Mutational analysis of a minibinder against primosomal replication protein N

The target was primosomal replication protein N from Gammaproteobacteria, a protein involved in restarting DNA replication. The modelled site was a surface of β-strands and adjoining loops, with several basic side chains. Nothing was measured in the laboratory; every structure and every effect was a computed prediction.

Target sequence: MIVSQENCLVLIGEVVRTPKQSTSPAGISHSQFSIDHKSIQNEAGMNRQAFVRIQVVATGDLSHLTRELIAGNVVKVTGFINRHESRNGNPLLALHAQQIEMIN

Starting binder sequence: SNPEEAEENAELFEENKDFLLDEFAASLEAFIEKNGLSKEEGVERYLELYAEFMRYMDYSEDDIEEFRKLIIKRIFN

Modelled complex:
């Protein structure tokens, strides 16, 4: 049993490619895109460069906000992460967006 | 599409599979009733609509076929 349900990631990144967005036959809007995060972090008193590309998934009303995004836009995404295995068995992570802010 | 983009799209189905199955199942009855269809006709037509949506979202034909098989199993089994 999980004692806490906390799962929150906040990440600022550059949109890699225009999001793929459409509405399913059930009327639920779906969007996915990747962002590139680049920063300098303090780790044990030393500067560490961080580079990460993560897939962002947006569903429902939030996905409509992604219609205007294009490659190079900078966004701040707040959400939860989940681990899935690909068909090839490779682990991957996705950031399921709960909030998206355009920083630009 | 380039190899990086193709790899990302190939993994998309596994991330969204359960959600897509759930939304199909939750909305099927309303679709059938609205269109005056039998259960079998309704499932087939709704699968065609989902296939069109999935192609637009760059799912492969193999993913669409797997989705069809999973829906048939879930609805008729």
């Amino acid at each position: 049993m999980i004692v806490s349900q906390e799962n929150c990631l906040v990440l600022i990144g550059e949109v890699v490619r225009t999001p793929k967005q459409s509405t399913s036959p059930a009327g639920i809007s779906h969007s996915q895109f990747s962002i590139d995060h680049k920063s300098i972090q303090n780790e044990a008193g030393m500067n560490r460069q961080a580079f990460v590309r993560i897939q962002v998934v947006a569903t429902g009303d939030l996905s409509h906000l992604t219609r205007e995004l294009i490659a190079g836009n900078v966004v701040k995404v707040t959400g939860f992460i989940n681990r899935h295995e690909s068909r090839n068995g490779n682990p991957l992570l996705a950031l399921h967006a709960q909030q998206i802010e355009m920083i630009n | 599409s380039n190899p990086e983009e193709a790899e990302e799209n190939a993994e998309l189905f596994e991330e969204n599979k359960d959600f897509l199955l759930d939304e199909f199942a939750a909305s099927l009855e309303a679709f059938i009733e609205k269109n005056g269809l039998s259960k079998e006709e309704g499932v087939e037509r709704y699968l065609e609509l989902y296939a069109e949506f999935m192609r637009y979202m760059d799912y492969s034909e193999d993913d669409i076929e797997e989705f069809r098989k999973l829906i048939i199993k879930r609805i008729f089994n």

The 77-residue binder met the target mainly through helices 1 and 2, with a smaller contribution from helix 3. All mutations were in the binder, and each step was compared with the parent sequence, meaning the best design up to that point.

Step 1. The mutation evaluated was p.Phe53Val, and the resulting binder was predicted to be far looser than the parent sequence. From helix 2, Phe53 had rested against target Ser22, Thr23, Ser24, Pro25 and His30. With valine, no reliable complex was obtained, suggesting that a small branched side chain could not cover this broad patch.

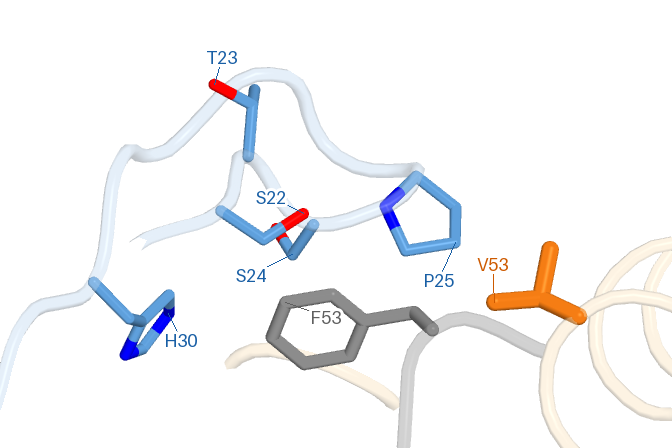
Binder p.Phe53Val laid onto the parent pose, with the old side chain gray, the new one orange, and target Ser22 to Pro25 and His30 blue. Each close-up shows one of several predicted models, with close polar atoms joined by dashes; the discussion ignores those that don't recur across predictions.

Step 2. The complex bearing p.Ala10Asp and p.Glu23Arg was predicted to be much looser. In helix 1, Ala10 had only grazed target Arg87, whereas Glu23 had hydrogen-bonded to target Ser24 and His30. The variant could not be placed with confidence. Arginine cannot accept hydrogen bonds as glutamate does, a plausible cause, although neither mutation was tested alone.

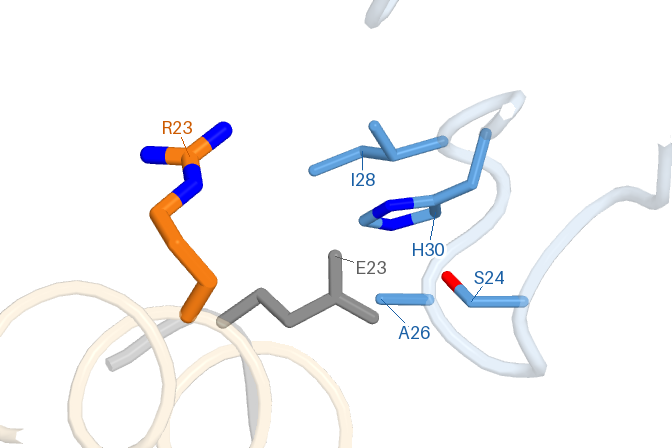
Binder p.Glu23Arg on the parent pose, with target Ser24, Ala26, Ile28 and His30.

Step 3. With p.Glu15Asp and p.Asp63Leu, binding was expected to be better, and both were carried forward. In helix 1, the shorter Asp15 stayed against target His84 and added a hydrogen bond to target His96. In helix 3, Leu63 gave up a salt bridge to target Arg87, which gained one with binder Glu14. The new hydrogen bond may have helped, but the two mutations' effects were not separated.

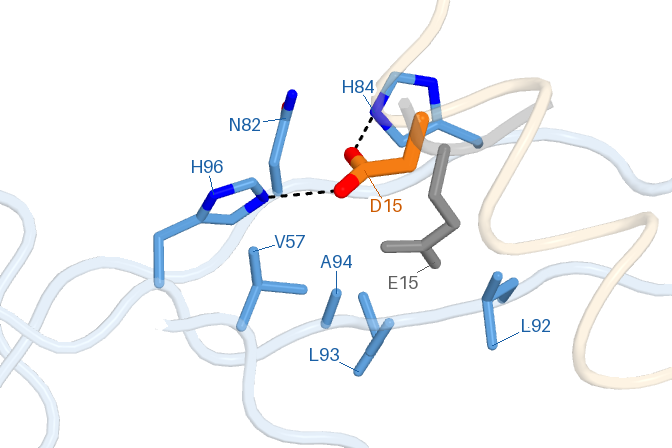
Binder p.Glu15Asp with target Val57, His84, Ala94 and His96.

Step 4. The computed result for p.Met57Thr was much weaker binding. Met57, at the end of helix 2, had lain along target Lys20, Gln21, Ser22, His30 and Gln32. No dependable binding mode remained, probably because threonine lacks methionine's reach and flexibility.

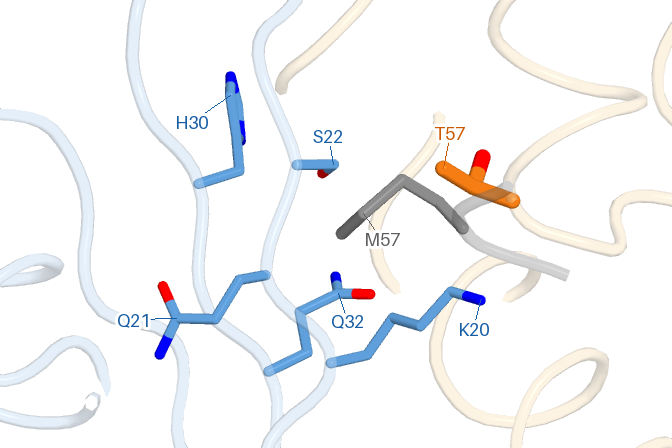
Binder p.Met57Thr with target Lys20 to Ser22, His30 and Gln32.

Step 5. When p.Phe19Ile was evaluated, the binder was predicted to be about as tight as the parent sequence, which was retained. Phe19 in helix 1 had contacted target Ile28, His30 and Thr59, while isoleucine only brushed target His30 and His96. The bridge from binder Glu14 to target Arg87 also lapsed. The ring thus seemed dispensable when another sizeable nonpolar group replaced it.

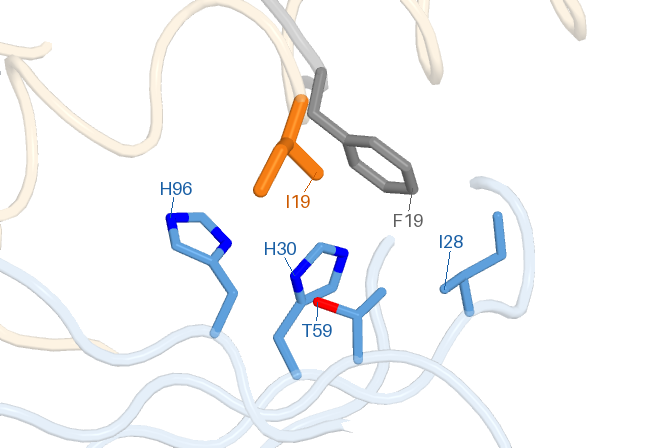
Binder p.Phe19Ile with target Ile28, His30, Thr59 and His96.

Step 6. The complex carrying p.Phe19Ser and p.Tyr59Gln was modelled as far looser, and its geometry was uncertain. Serine removed the nonpolar bulk facing target Ile28, His30 and Thr59, and glutamine replaced a loop tyrosine that had hydrogen-bonded to target Gln32. Either change could have been responsible.

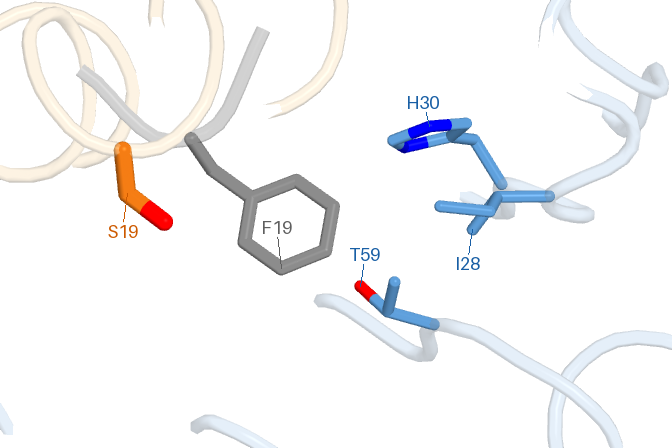
Binder p.Phe19Ser on the parent pose, with target Ile28, His30 and Thr59.

Step 7. If p.Ser27Asn was made, binding was expected to be much poorer. Both side chains touched target Ala26 from helix 1, and the only contact lost was between binder Phe19 and target Ile28. These contacts did not explain so large an effect.

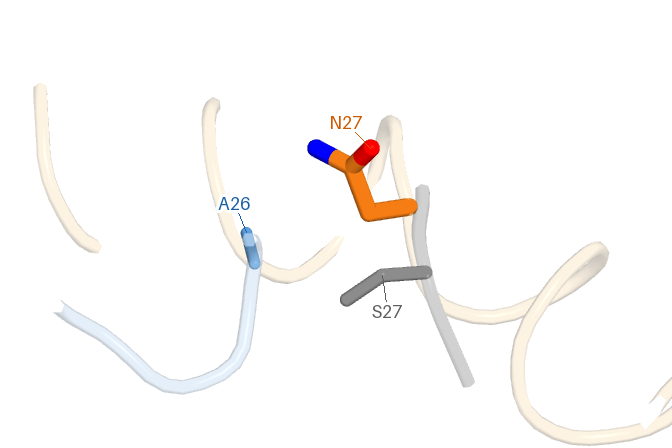
Binder p.Ser27Asn with target Ala26.

Step 8. For p.Tyr50Ile, far weaker binding was computed. Tyr50 in helix 2 had leaned on target Ser24 and Pro25, and the variant had no trustworthy placement. Aromatic rings pair well with proline, and isoleucine presumably could not supply a comparable flat face.

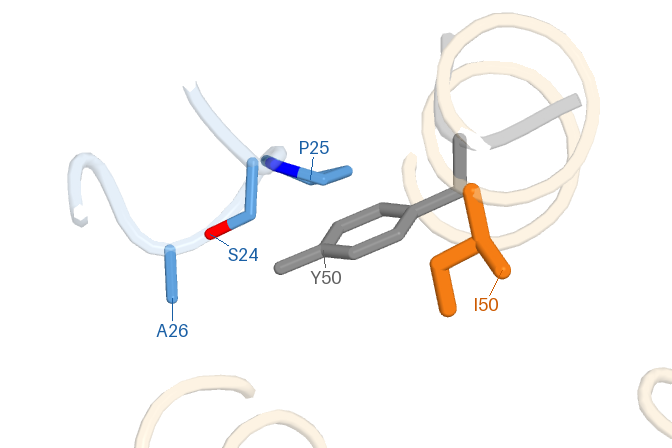
Binder p.Tyr50Ile with target Ser24, Pro25 and Ala26.

Step 9. The pair evaluated was p.Glu23Gln and p.Phe53Thr, and the resulting binder was predicted to be far looser. Both original residues had engaged target Ser24 and His30, one by hydrogen bonding and the other through its ring. No convincing complex formed. Given step 1, losing the ring may have sufficed, leaving the effect of glutamine unresolved.

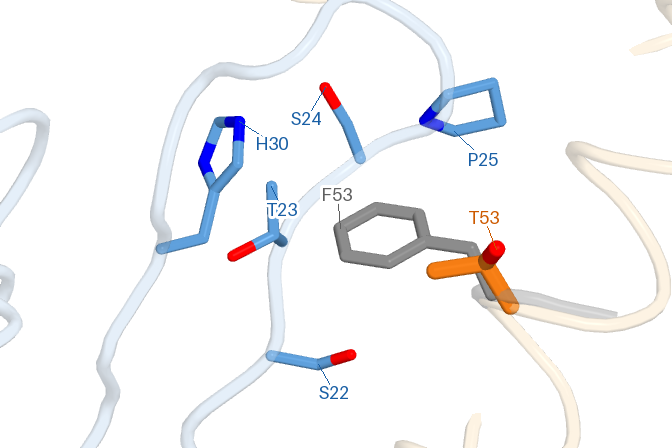
Binder p.Phe53Thr on the parent pose, with target Ser22 to Pro25 and His30.

Step 10. The complex bearing p.Glu14Arg and p.Tyr50Phe was predicted to be looser. Reversing the charge at binder position 14 removed the salt bridge to target Arg87 and left a glancing contact with target Glu85. Binder Phe50 kept target Pro25 but lost Ser24, and binder Asp15 lost its hydrogen bond to target His96. The cost could have come from the charge, the missing hydroxyl or both.

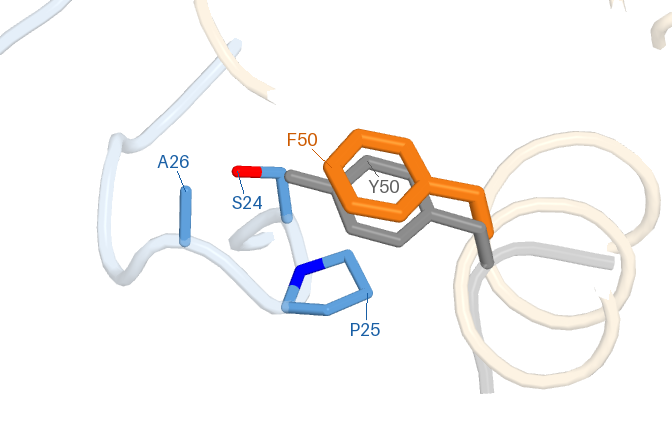
Binder p.Tyr50Phe with target Ser24, Pro25 and Ala26.

Step 11. With p.Glu7Trp and p.Glu23Gln, binding was expected to be far poorer, and the binder could not be reliably positioned. Glu7 in helix 1 had scarcely reached target Asn88, whereas binder Glu23 had bonded to target Ser24 and His30. A neutral amide may have been an inadequate substitute for that carboxylate, though harm from the bulky tryptophan was not excluded.

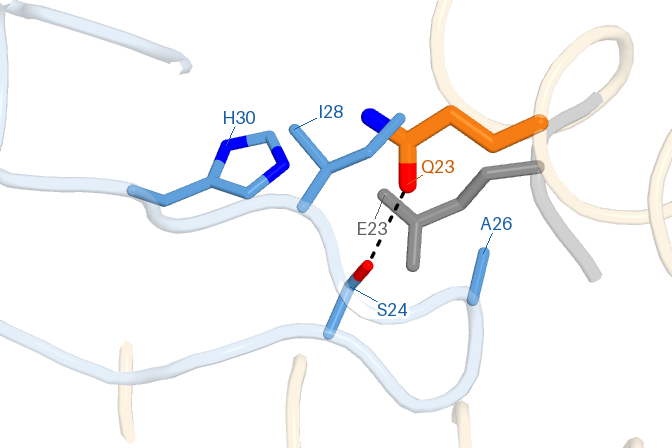
Binder p.Glu23Gln with target Ser24, Ala26, Ile28 and His30.

Step 12. Computation for p.Phe53Ser with p.Leu63Asn gave much weaker binding and no well-defined complex. Binder Leu63 had been only marginally in contact with target Arg87. Removal of the ring covering target Ser22 to Pro25 was therefore the likelier cause, consistent with step 1.

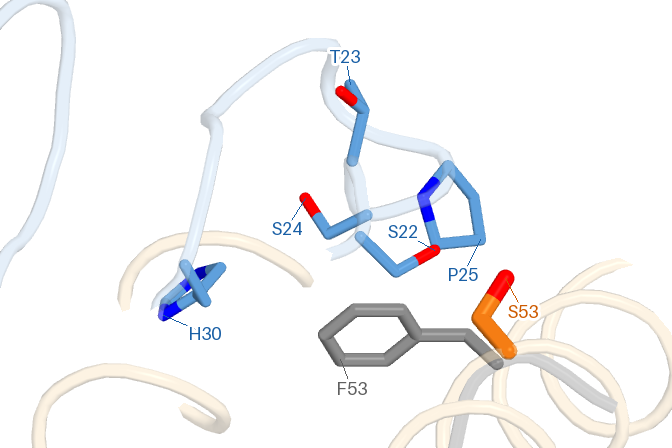
Binder p.Phe53Ser on the parent pose, with target Ser22 to Pro25 and His30.

Step 13. When p.Glu23Met and p.Phe53Gln were evaluated, the binder was predicted to be much looser, with no credible bound arrangement. Methionine offered no carboxylate to target Ser24 and His30, and glutamine offered no ring to target Pro25. Side-chain length alone appeared insufficient, at one position or both.

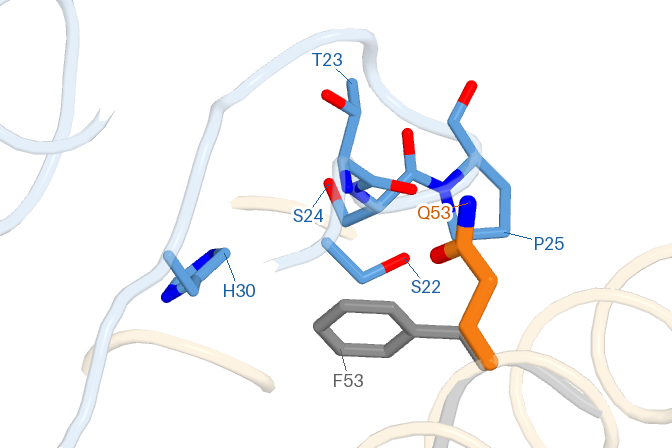
Binder p.Phe53Gln on the parent pose, with target Ser22 to Pro25 and His30.

Step 14. The complex carrying p.Asn16His was modelled as looser. Asn16 in helix 1 had lightly touched target Gln32, Val57 and His96, whereas histidine pressed against target His30 and hydrogen-bonded to it. The added contacts did not account for the decline, although the larger ring may have crowded a residue already surrounded by binder side chains.

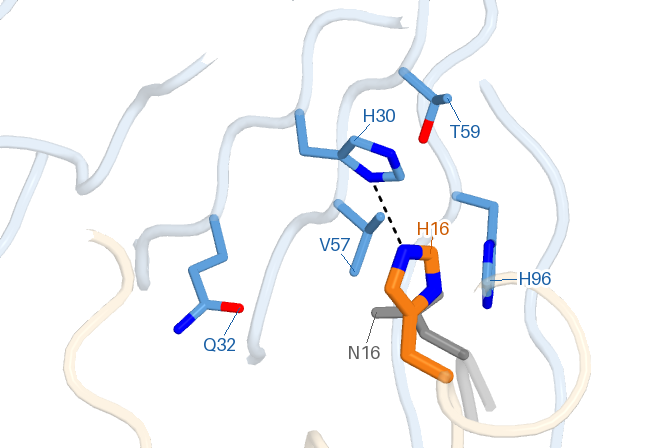
Binder p.Asn16His with target His30, Gln32, Val57 and His96.

Step 15. If p.Phe19Tyr was made, binding was expected to be poorer. Contacts with target Ile28, His30 and Thr59 disappeared, and tyrosine made no lasting replacements. Since isoleucine had been tolerated with little contact, the difficulty probably lay in accommodating the polar hydroxyl.

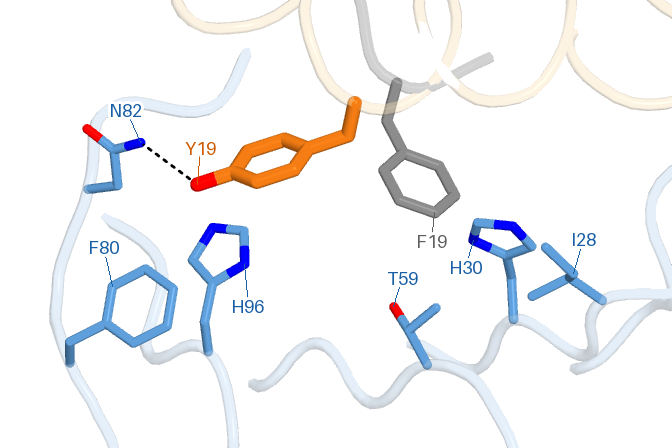
Binder p.Phe19Tyr with target Ile28, His30, Thr59 and His96.

Step 16. The computed result for p.Leu12Phe with p.Phe19Glu was far weaker binding, and the binder's position was unresolved. Leu12 in helix 1 had contacted target Gln32 and Gln55. Placing a charge beside target Ile28 was a plausible fault, given the other polar substitutions at binder position 19, but this step did not isolate it.

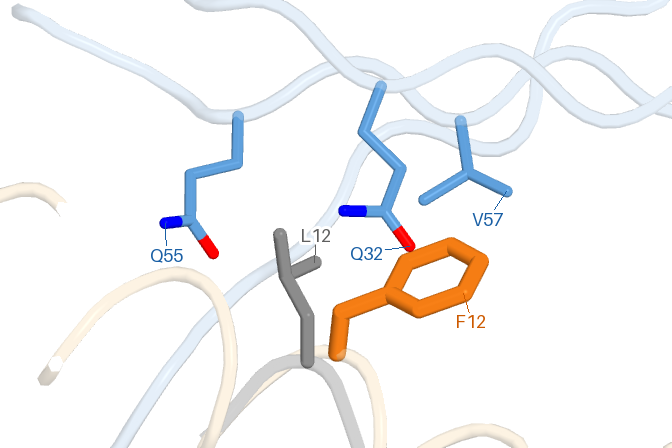
Binder p.Leu12Phe on the parent pose, with target Gln32, Gln55 and Val57.

Step 17. The mutation evaluated was p.Asp15Ile, and the resulting binder was predicted to be far tighter; it became the parent sequence. Isoleucine gave up the hydrogen bond to target His96, kept His84, and gained target Gln55, Val57 and Ala94. Binder Asn16 acquired a hydrogen bond to target Gln32, while binder Glu14 exchanged its bridge to target Arg87 for contacts with target Glu85 and Ser86. Covering the nonpolar valine and alanine apparently suited this strand surface better than presenting either acid.

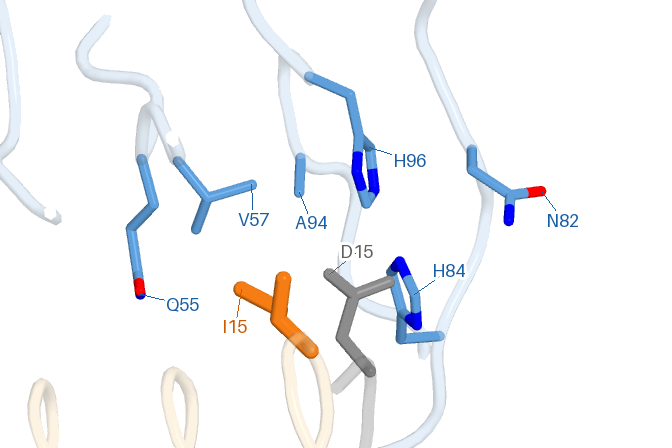
Binder p.Asp15Ile with target Gln55, Val57, His84, Ala94 and His96.

Step 18. The complex bearing p.Asp62Asn was predicted to be essentially no different, and the mutation was not kept. This helix 3 position lost its salt bridge to target Arg87, but binder Glu14 regained one with the same arginine. Nearby acids seemed able to stand in for one another.

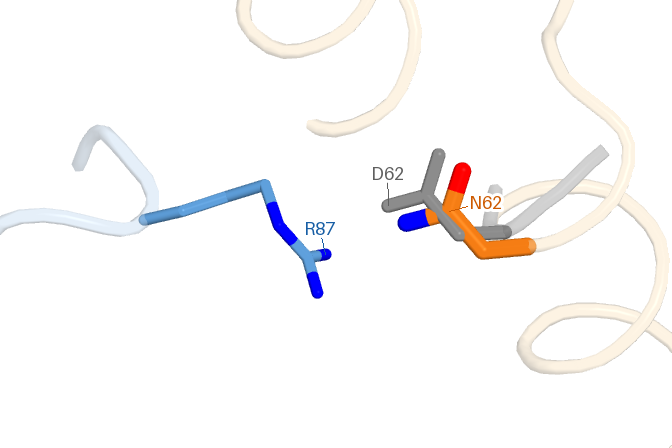
Binder p.Asp62Asn with target Arg87.

Step 19. With p.Leu12Phe and p.Tyr56Val, binding was expected to be better, and both were kept. Binder Phe12 retained target Gln32 and Gln55 and extended to target Phe33 and Val57. In helix 2, Val56 kept target Ser22 but released target Lys20, which gained a salt bridge with binder Glu5. Wider coverage by the ring, the rearrangement around the lysine or both may have helped. The result also pointed to p.Phe19Glu as the main liability in step 16.

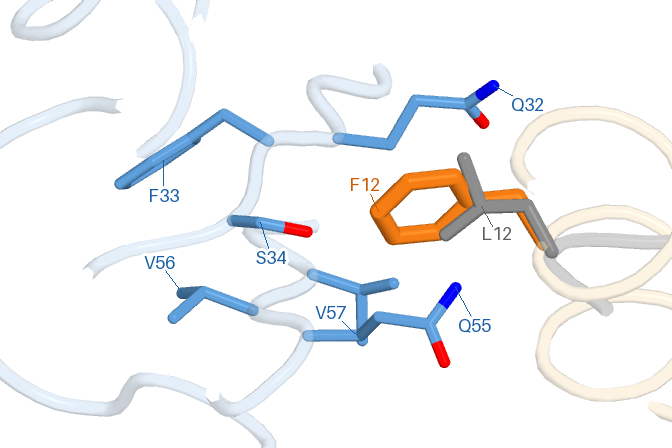
Binder p.Leu12Phe with target Gln32, Phe33, Gln55 and Val57.

The design from step 19 was the best overall, with a confidently modelled interface and far better predicted binding than the start. Its net mutations were p.Leu12Phe, p.Glu15Ile, p.Tyr56Val and p.Asp63Leu.

Final binder sequence: SNPEEAEENAEFFEINKDFLLDEFAASLEAFIEKNGLSKEEGVERYLELYAEFMRVMDYSEDLIEEFRKLIIKRIFN

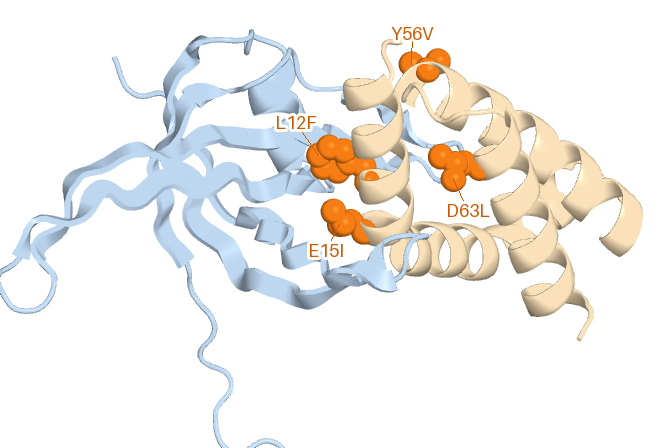
The whole final complex, with the target pale blue, the binder pale orange, and side chains differing from the start as orange spheres.

Overall, the predictions favored large binder side chains over target Lys20 to Pro25 and His30: aromatic rings at positions 50 and 53, and a long, flexible methionine at 57. A β-branched replacement at any of these sharply weakened predicted binding. Glutamate at binder position 23, bonded to target Ser24 and His30, also appeared preferred, although it was only ever changed alongside another residue.

On the strands around target Val57, the predictions favored nonpolar helix 1 residues: isoleucine at 15 most clearly, phenylalanine or isoleucine at 19, and phenylalanine at 12 when paired with valine at 56 in helix 2. Binder acids complemented target Arg17, Lys20, Arg53 and Arg87, though individual bridges to Arg87 seemed replaceable. The predictions disfavored polar or charged groups at binder position 19, histidine at 16 and asparagine at 27.